The starting design was a nanobody modelled against methionine–tRNA ligase from the Patescibacteria group, the enzyme that loads methionine onto its tRNA.

Target sequence: MVTHDDFKKIEIRVGEILSAERLEGSEKLLKLSVDLGEERPRQVIAGIAPFFLDPFVLVGKRCAFAANLEPRQILGEISEAMILAAASKQSLSLLEVGSAIPSGMLIR

Starting nanobody: QVQLQESGGGLVQAGDSLRLSCTTSGSIFGIFTMGWFRQAPGEEREFGASILGDGSADYADSVKGRFTISRDNAKNTVYLQMNSLKAEDTAVYYCAAAVTLKESPDEVRLYWGQGTQVTVSS

A model of the two together, with the target as the first chain:
Amino acid sequence: MVTHDDFKKIEIRVGEILSAERLEGSEKLLKLSVDLGEERPRQVIAGIAPFFLDPFVLVGKRCAFAANLEPRQILGEISEAMILAAASKQSLSLLEVGSAIPSGMLIR
Amino acid sequence: QVQLQESGGGLVQAGDSLRLSCTTSGSIFGIFTMGWFRQAPGEEREFGASILGDGSADYADSVKGRFTISRDNAKNTVYLQMNSLKAEDTAVYYCAAAVTLKESPDEVRLYWGQGTQVTVSS
């Protein structure tokens, strides 16, 4: 079981997707550049490609990201955060935030 | 093996409507997304619209409000209702689907139809 103190260790923040493209060599992964309210965007590798025939539709969306995970190497690329989504085999819903909320805002 | 078959293209006048359809058939385990792209002469193929299994849809800005995408999951068919057509909508319209095969249910592949011509005269 996870305690409340354990859960509080995870930082979930608003991020704006600045770019999105299919990752070469993968049919499941997108490479995202994400503004999390920091000096530089972060790169995020996400397993959501099957749900987005044109990844460009993601540009400008403001979504929830887990922002304090250890970076992971995936197919030779570094993933610096994790996009949050609810998915089934037939559908995916990104956790989107309205336009009034700044990038980097903590979600609690 | 998966095949996408488009229909419904043709020649219409500006302001008219058309409905395209596309049926996906073959050894299908699942279909994630279905959609429509288009390619005008001398241009690159561009996104038009896509739709998930739950009916959630995305549209290119150039067609938003005029085109409506829908799908019939029981028939593995996607439709594009195109209203208020303009000369700039003239293109070959391609159906696309992100599919998993029965023999490889963890392997997603993107399949394309052969295209159907839509011509809008002014």
């Amino acid at each position: 079981m996870v305690t409340h103190d354990d859960f509080k260790k995870i930082e979930i923040r608003v991020g704006e997707i600045l770019s999105a493209e299919r990752l070469e060599g993968s049919e499941k992964l997108l490479k995202l550049s994400v503004d999390l309210g920091e000096e530089r965007p972060r790169q995020v590798i996400a397993g959501i490609a099957p749900f987005f025939l044109d990844p460009f539709v993601l540009v400008g969306k403001r979504c929830a990201f887990a922002a304090n995970l250890e970076p992971r190497q995936i197919l030779g690329e570094i993933s610096e955060a994790m996009i949050l989504a609810a998915a089934s085999k037939q559908s995916l819903s990104l956790l989107e935030v309205g336009s009034a909320i700044p990038s980097g805002m903590l979600i609690r | 093996q998966v095949q996408l078959q488009e229909s419904g293209g043709g020649l219409v006048q500006a302001g008219d409507s058309l409905r395209l359809s596309c049926t996906t058939s073959g050894s299908i385990f699942g279909i994630f997304t279905m959609g429509w792209f288009r390619q005008a002469p001398g241009e690159e193929r561009e996104f038009g619209a896509s739709i998930l299994g739950d009916g959630s849809a995305d549209y290119a800005d150039s067609v938003k409000g005029r085109f409506t995408i829908s799908r019939d999951n029981a028939k593995n068919t996607v439709y594009l209702q195109m209203n208020s057509l303009k000369a700039e909508d003239t293109a070959v319209y391609y159906c696309a689907a992100a599919v998993t095969l029965k023999e490889s249910p963890d392997e997603v592949r993107l399949y394309w139809g052969q295209g159907t011509q839509v011509t809008v005269s002014s």

The nanobody sat across the target's Pro50 to Val57 stretch, with residues numbered sequentially along each chain rather than by an antibody scheme. In CDR1, Thr33 hydrogen-bonded to the backbone of target Pro50. CDR2 rested on target Phe51 and hydrogen-bonded to Gln90 and Ser91, while CDR3 met target Lys28 and Pro50. The framework's Phe37 and Phe47 covered target Leu53, Asp54 and Val57.

Every structure here, and every verdict on binding, was computed rather than measured. Each mutant was built on the running best and compared with it.

The first mutation, Leu52Ile, altered a CDR2 residue that leaned on target Phe51. The mutant ranked higher and became the running best. Isoleucine kept that contact and also reached target Ser91 and Leu92, although binder Ala98 lost touch with target Pro50. Branching closer to the backbone probably suited the space between the target's helix and strand.

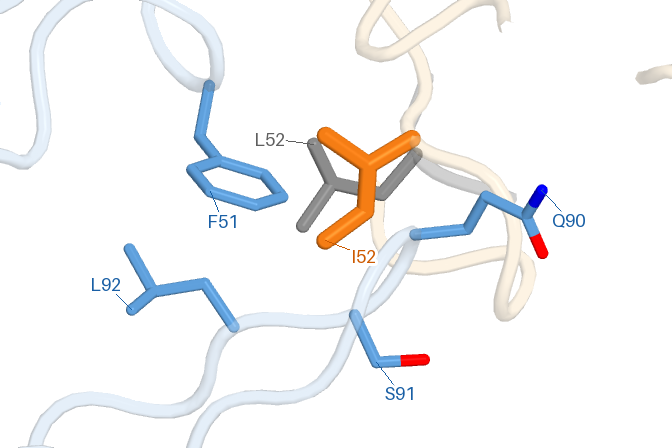
Leu52Ile beside target Phe51, Ser91 and Leu92, with the old side chain gray, the new one orange and target residues blue. These views use one predicted model apiece and draw its polar contacts as dashes; the text counts only contacts that most of the models share.

Phe29Tyr+Ile52Asn+Asp58Met replaced that isoleucine, along with a CDR1 phenylalanine grazing target Lys89 and a CDR2 aspartate against target Val57. It underperformed in silico. Tyr29 gained a hydrogen bond to target Lys89 and Met58 settled on target Phe52, but Asn52 only skimmed the surface. Losing the isoleucine's nonpolar packing may have outweighed the gains.

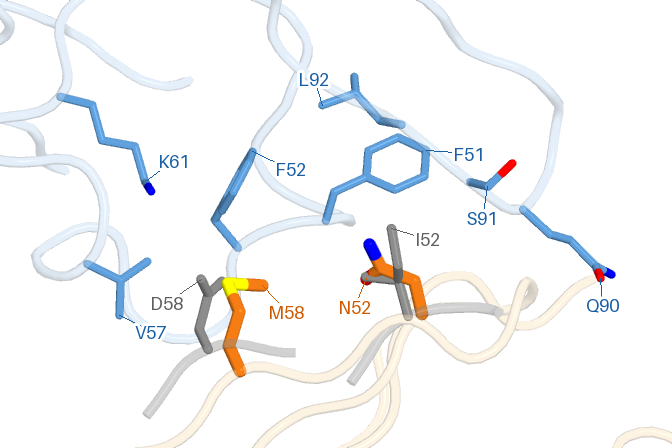
Ile52Asn and Asp58Met near target Phe51, Phe52, Val57 and Leu92.

Phe32Pro removed a CDR1 ring that lay against target Pro50 and Phe51 in the running best. The ranking hardly moved, and the mutation was not kept. Proline made no lasting contact and binder Ile52 left target Leu92, but binder Ile31 now touched target Gln90, perhaps in compensation.

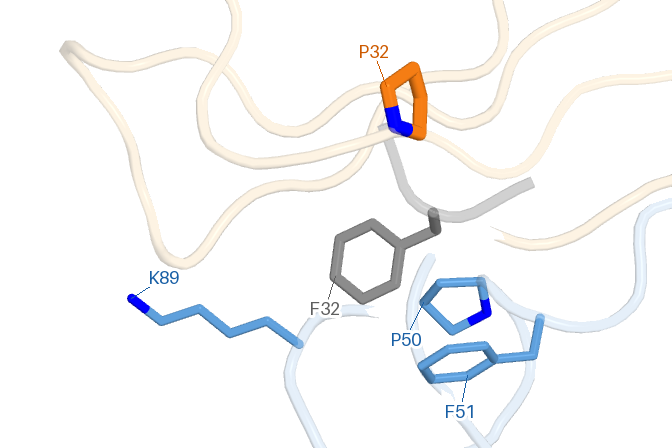
Phe32Pro with target Pro50, Phe51 and Lys89.

Ile52Asn was then tried alone, at the residue bridging target Phe51, Ser91 and Leu92. By the model, this mutant was far less likely to bind, and it could not be placed reliably on the target. A polar amide is presumably a poor partner for phenylalanine and leucine. Why the earlier triple mutant containing it suffered less was unclear.

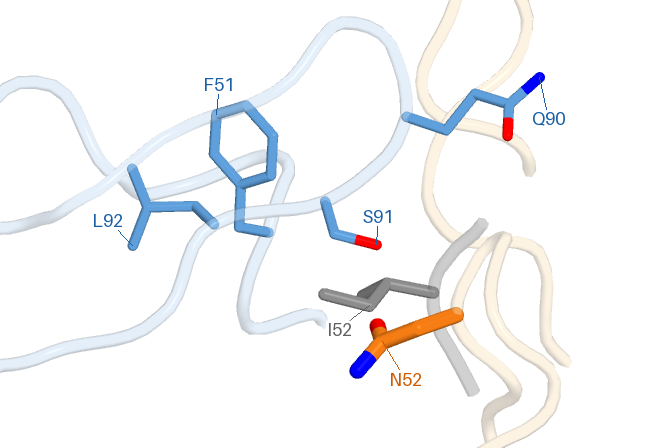
Ile52Asn among target Phe51, Gln90, Ser91 and Leu92.

Thr33Ala+Asp58Pro+Val108Ile spanned all three CDRs. Thr33 had bonded to the target's Pro50 backbone while touching Phe51 and Leu53, Asp58 had met target Val57, and Val108 had rested on target Lys28 and Pro50. The mutant ranked far lower. All three replacements kept their packing partners, but alanine lost the hydrogen bond, and binder Ile52 and Asp54 no longer pressed on target Ser91. The missing hydroxyl was a plausible cause, though it was not tested separately.

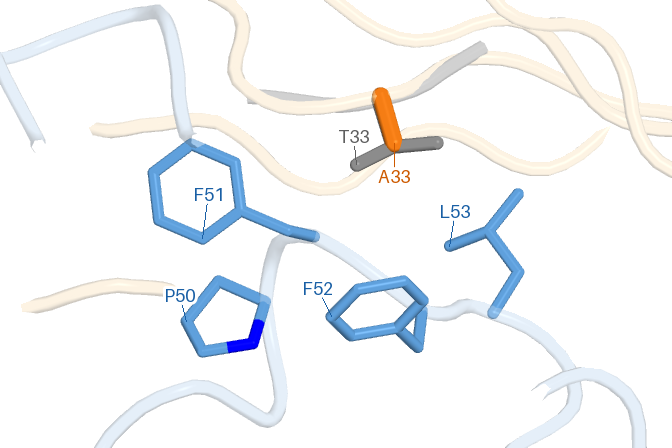
Thr33Ala beside target Pro50, Phe51 and Leu53.

Gly35Glu added a charged side chain at the end of CDR1, where glycine had only brushed target Leu53. It underperformed heavily in silico and gave no dependable complex. There was probably little room for glutamate, and burying a charge beside leucine would be costly.

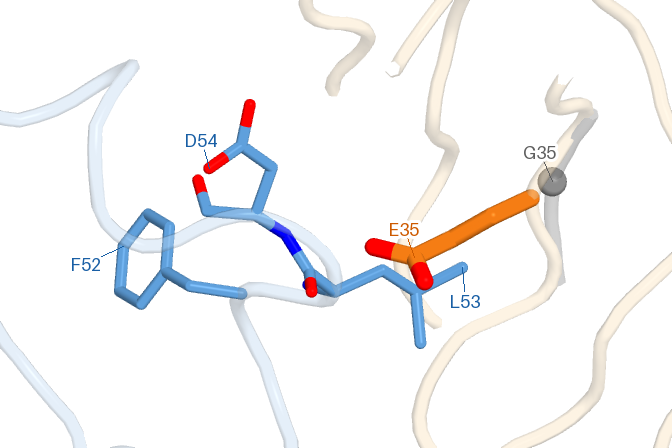
Gly35Glu laid onto the earlier design's pose, near target Phe52, Leu53 and Asp54.

Thr33Asp changed only the threonine bonded to the target's Pro50 backbone. The model rated it far less likely to bind and found no convincing placement. A backbone carbonyl needs a hydrogen-bond donor, which a charged aspartate side chain lacks, and target Phe51 and Leu53 likely made poor neighbours for the charge.

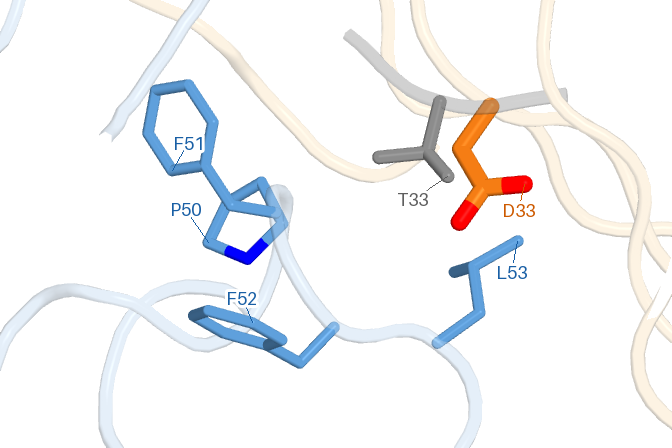
Thr33Asp with the target stretch from Pro50 to Leu53.

Ala96Leu enlarged a residue at the base of CDR3 that had been in marginal contact with target Leu53. It ranked lower. The leucine did pack against Leu53, so the contacts did not explain the drop, though crowding within the nanobody was one possibility.

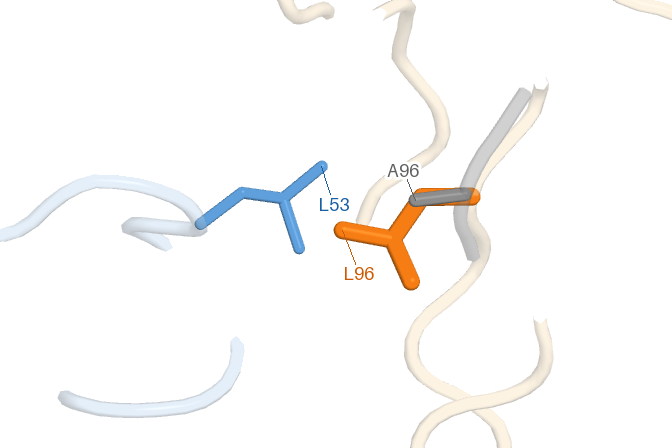
Ala96Leu next to target Leu53.

Thr33Trp+Ile52Gln+Asp58Leu exchanged the hydrogen-bond partner of target Pro50, the isoleucine between target Phe51 and Leu92, and the aspartate on target Val57. It ranked far below the running best, with no trustworthy pose to inspect. Bulk at binder position 33 and polarity at 52 were both reasonable suspects.

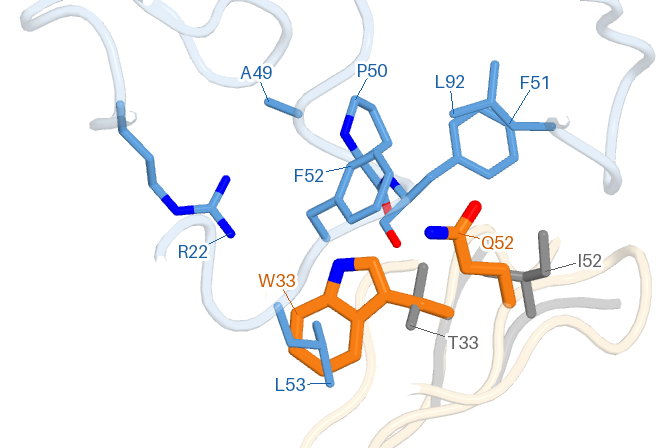
Thr33Trp and Ile52Gln laid onto the earlier design's pose, with target Pro50, Phe51, Leu53 and Leu92.

Asp106Asn neutralised a CDR3 residue whose backbone hydrogen-bonded to target Lys28. It performed about equally in silico and was not carried forward. The bond survived, suggesting that the main chain mattered more here than a negative charge near the lysine.

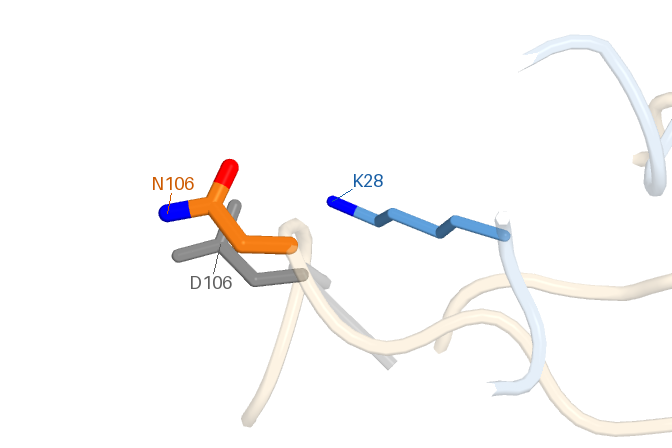
Asp106Asn beside target Lys28.

Thr33Ser trimmed a methyl group from the residue held against target Pro50, Phe51 and Leu53. This mutant outperformed the running best in silico and replaced it, adding Ser33 to Ile52. Serine preserved both the hydrogen bond and the packing, while binder Ala98 regained target Pro50 and binder Val108 reached target Glu27. A smaller residue with the same hydroxyl may have let CDR3 settle closer.

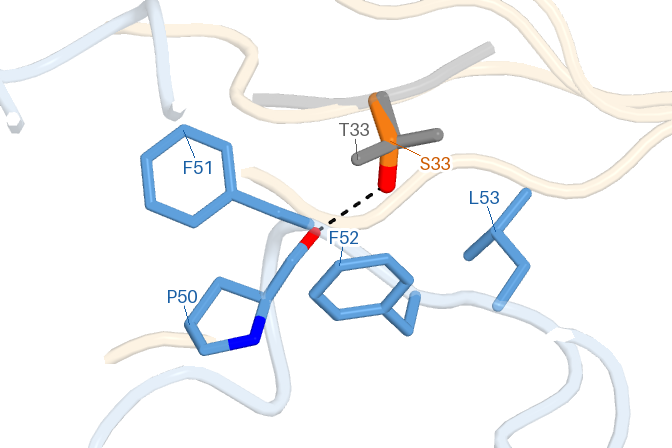
Thr33Ser against target Pro50, Phe51 and Leu53.

Ile52Thr+Asp54Tyr+Ala96Ile altered the isoleucine on target Phe51 and Ser91, the binder aspartate also on Ser91, and the alanine just reaching target Leu53. By the model, it was far less likely to bind, and its position on the target was uncertain. Earlier results made polarity at binder position 52 and bulk at 96 plausible causes, but the tyrosine could also have contributed.

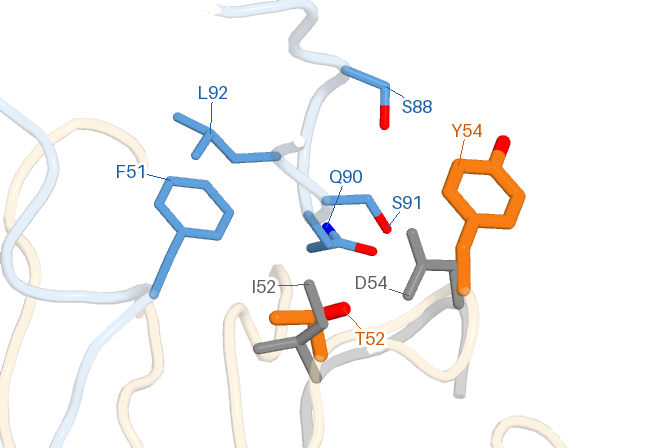
Ile52Thr and Asp54Tyr near target Phe51, Gln90, Ser91 and Leu92.

Ser33Arg put a long, positive side chain in place of the serine bonded to target Pro50. It ranked far lower, and no reliable arrangement emerged. Arginine can donate hydrogen bonds, but it was probably too large and too charged for the niche beside target Phe51 and Leu53.

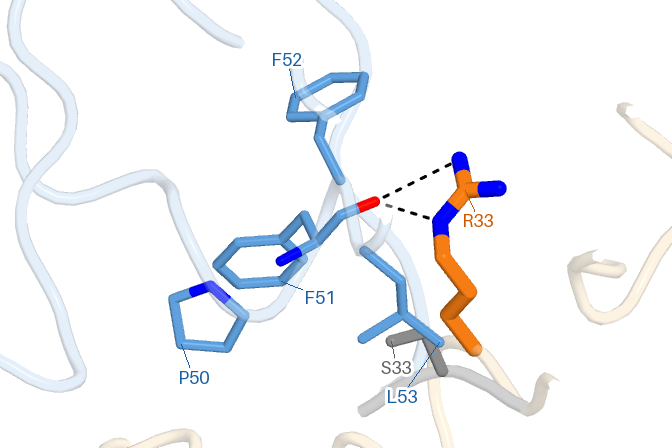
Ser33Arg with target Pro50, Phe51, Phe52 and Leu53.

Asp58Tyr brought an aromatic ring to the CDR2 position touching target Val57. It ranked about level, so the running best stood. Tyrosine held Val57 and added target Phe52, while binder Ile52 slipped off target Ser91, and the two effects may have cancelled.

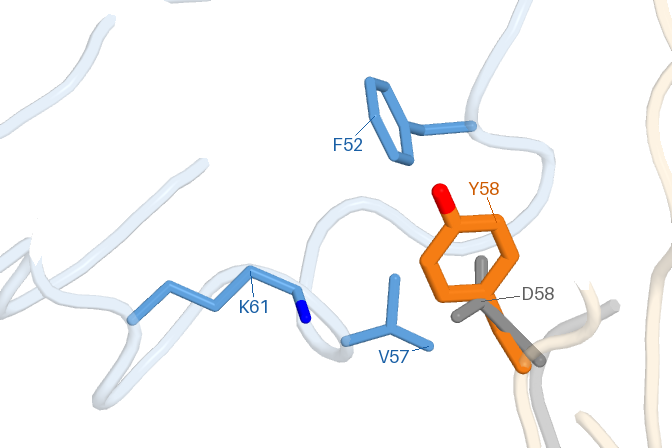
Asp58Tyr near target Phe52, Val57 and Lys61.

Ser50Asn+Ile52Val+Gly53Pro reworked CDR2, where serine had touched target Leu53, isoleucine had met target Phe51 and Ser91, and glycine had bonded backbone to backbone with target Gln90. It underperformed in silico. Asn50 gained hydrogen bonds to the target backbone at Phe51 and Leu53, but Val52 reached only Phe51, and proline, which has no backbone NH, merely rested on Gln90. Binder Asp54 and Val108 also lost target Ser91 and Glu27, respectively. Together, these losses apparently outweighed the new bonds.

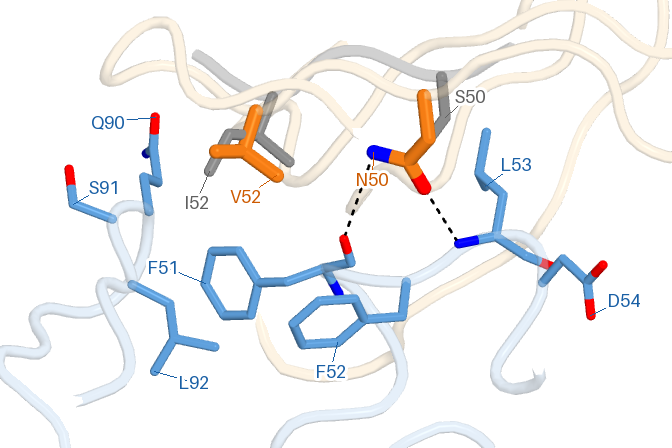
Ile52Val and Ser50Asn with target Phe51, Leu53, Gln90 and Ser91.

Gly53Arg+Ala97Val+Val108Ile changed the glycine bonded to target Gln90, a CDR3 alanine grazing target Leu53, and the valine on target Glu27, Lys28 and Pro50. The model judged it far less likely to bind and could not settle on a pose. All three mutations added bulk, so crowding was possible, but none could be singled out.

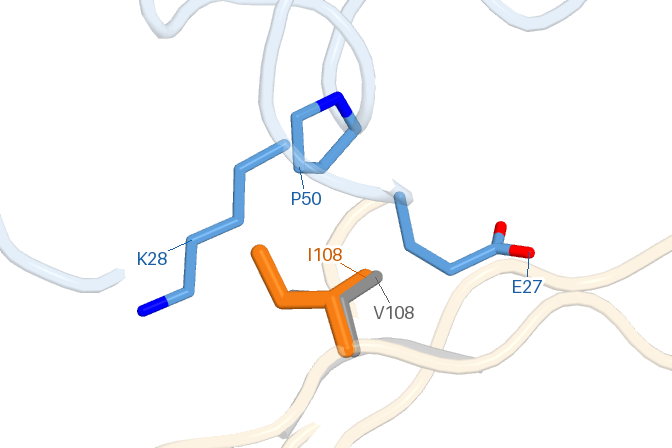
Val108Ile beside target Glu27, Lys28 and Pro50.

Gly30Ile+Met34Thr+Asp54Asn replaced a CDR1 glycine with no consistent contact, a methionine at the fringe of target Leu53, and the CDR2 aspartate against target Ser91. It ranked higher and became the running best. Ile30 lay against target Lys89, Asn54 kept its packing and made a backbone hydrogen bond to target Ser91, and Thr34 stayed peripheral. A closer fit along this edge of the target was the likely benefit, though the credit belonged to the set.

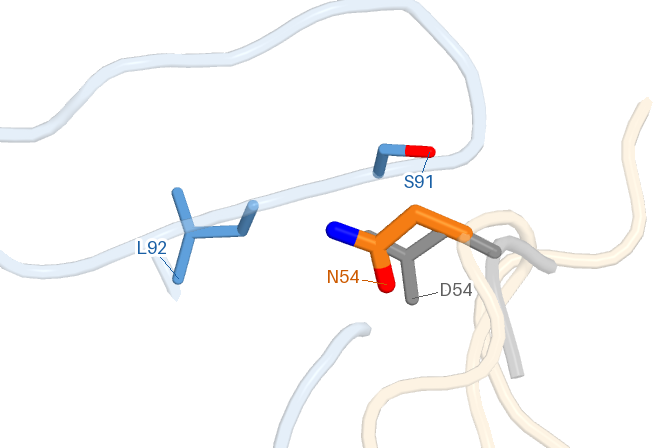
Binder Asp54Asn with target Ser91 and Leu92.

Gly53Glu gave a side chain to the glycine paired with the backbone of target Gln90. It was about as likely to bind, by the model, and was not adopted. Glutamate traded the hydrogen bond for packing on Gln90, which binder Ile30 now touched too. Binder Ile52 and Asn54 stopped packing against target Ser91, though Asn54 formed a different hydrogen bond to it. This edge seemed able to rearrange at little cost.

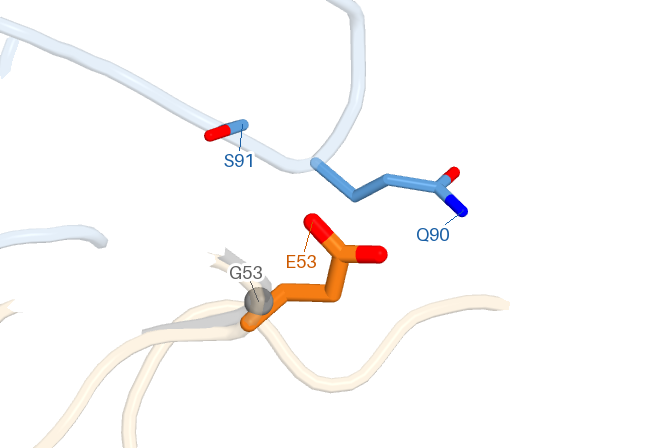
Gly53Glu beside target Gln90 and Ser91.

The best design overall was Gly30Ile+Thr33Ser+Met34Thr+Leu52Ile+Asp54Asn. It ranked far higher than the start, and its interface was predicted with confidence.

Final nanobody: QVQLQESGGGLVQAGDSLRLSCTTSGSIFIIFSTGWFRQAPGEEREFGASIIGNGSADYADSVKGRFTISRDNAKNTVYLQMNSLKAEDTAVYYCAAAVTLKESPDEVRLYWGQGTQVTVSS

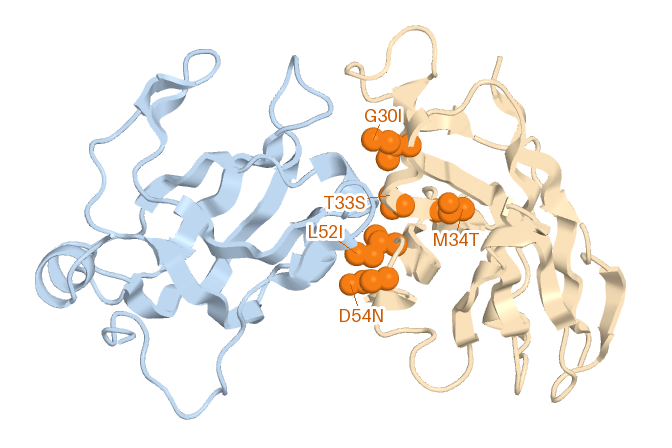
The final complex, with the target pale blue, the binder pale orange and side chains that differ from the start as orange spheres.

The predictions favor a binder that fits closely around the target's Pro50, Phe51 and Leu53 and extends to Lys89 through Leu92. The clearest preferences are a small hydroxyl side chain at binder position 33, best of all serine, to bond with the target's Pro50 backbone, and a branched nonpolar one at 52, best of all isoleucine, to span target Phe51 and Leu92. Binder Ile30, Thr34 and Asn54 are favored as a group. Binder Phe37, Phe47 and Val108 supply further nonpolar packing, and the backbone at 106 holds target Lys28. There is some latitude at binder positions 32, 53, 58 and 106, each of which accepted a single mutation with little change.

The predictions argue against charge or bulk at binder position 33, polar side chains at 52, and enlarging binder Gly35 or Ala96 beside target Leu53. Around that leucine they favor small residues, even where a larger one adds a contact.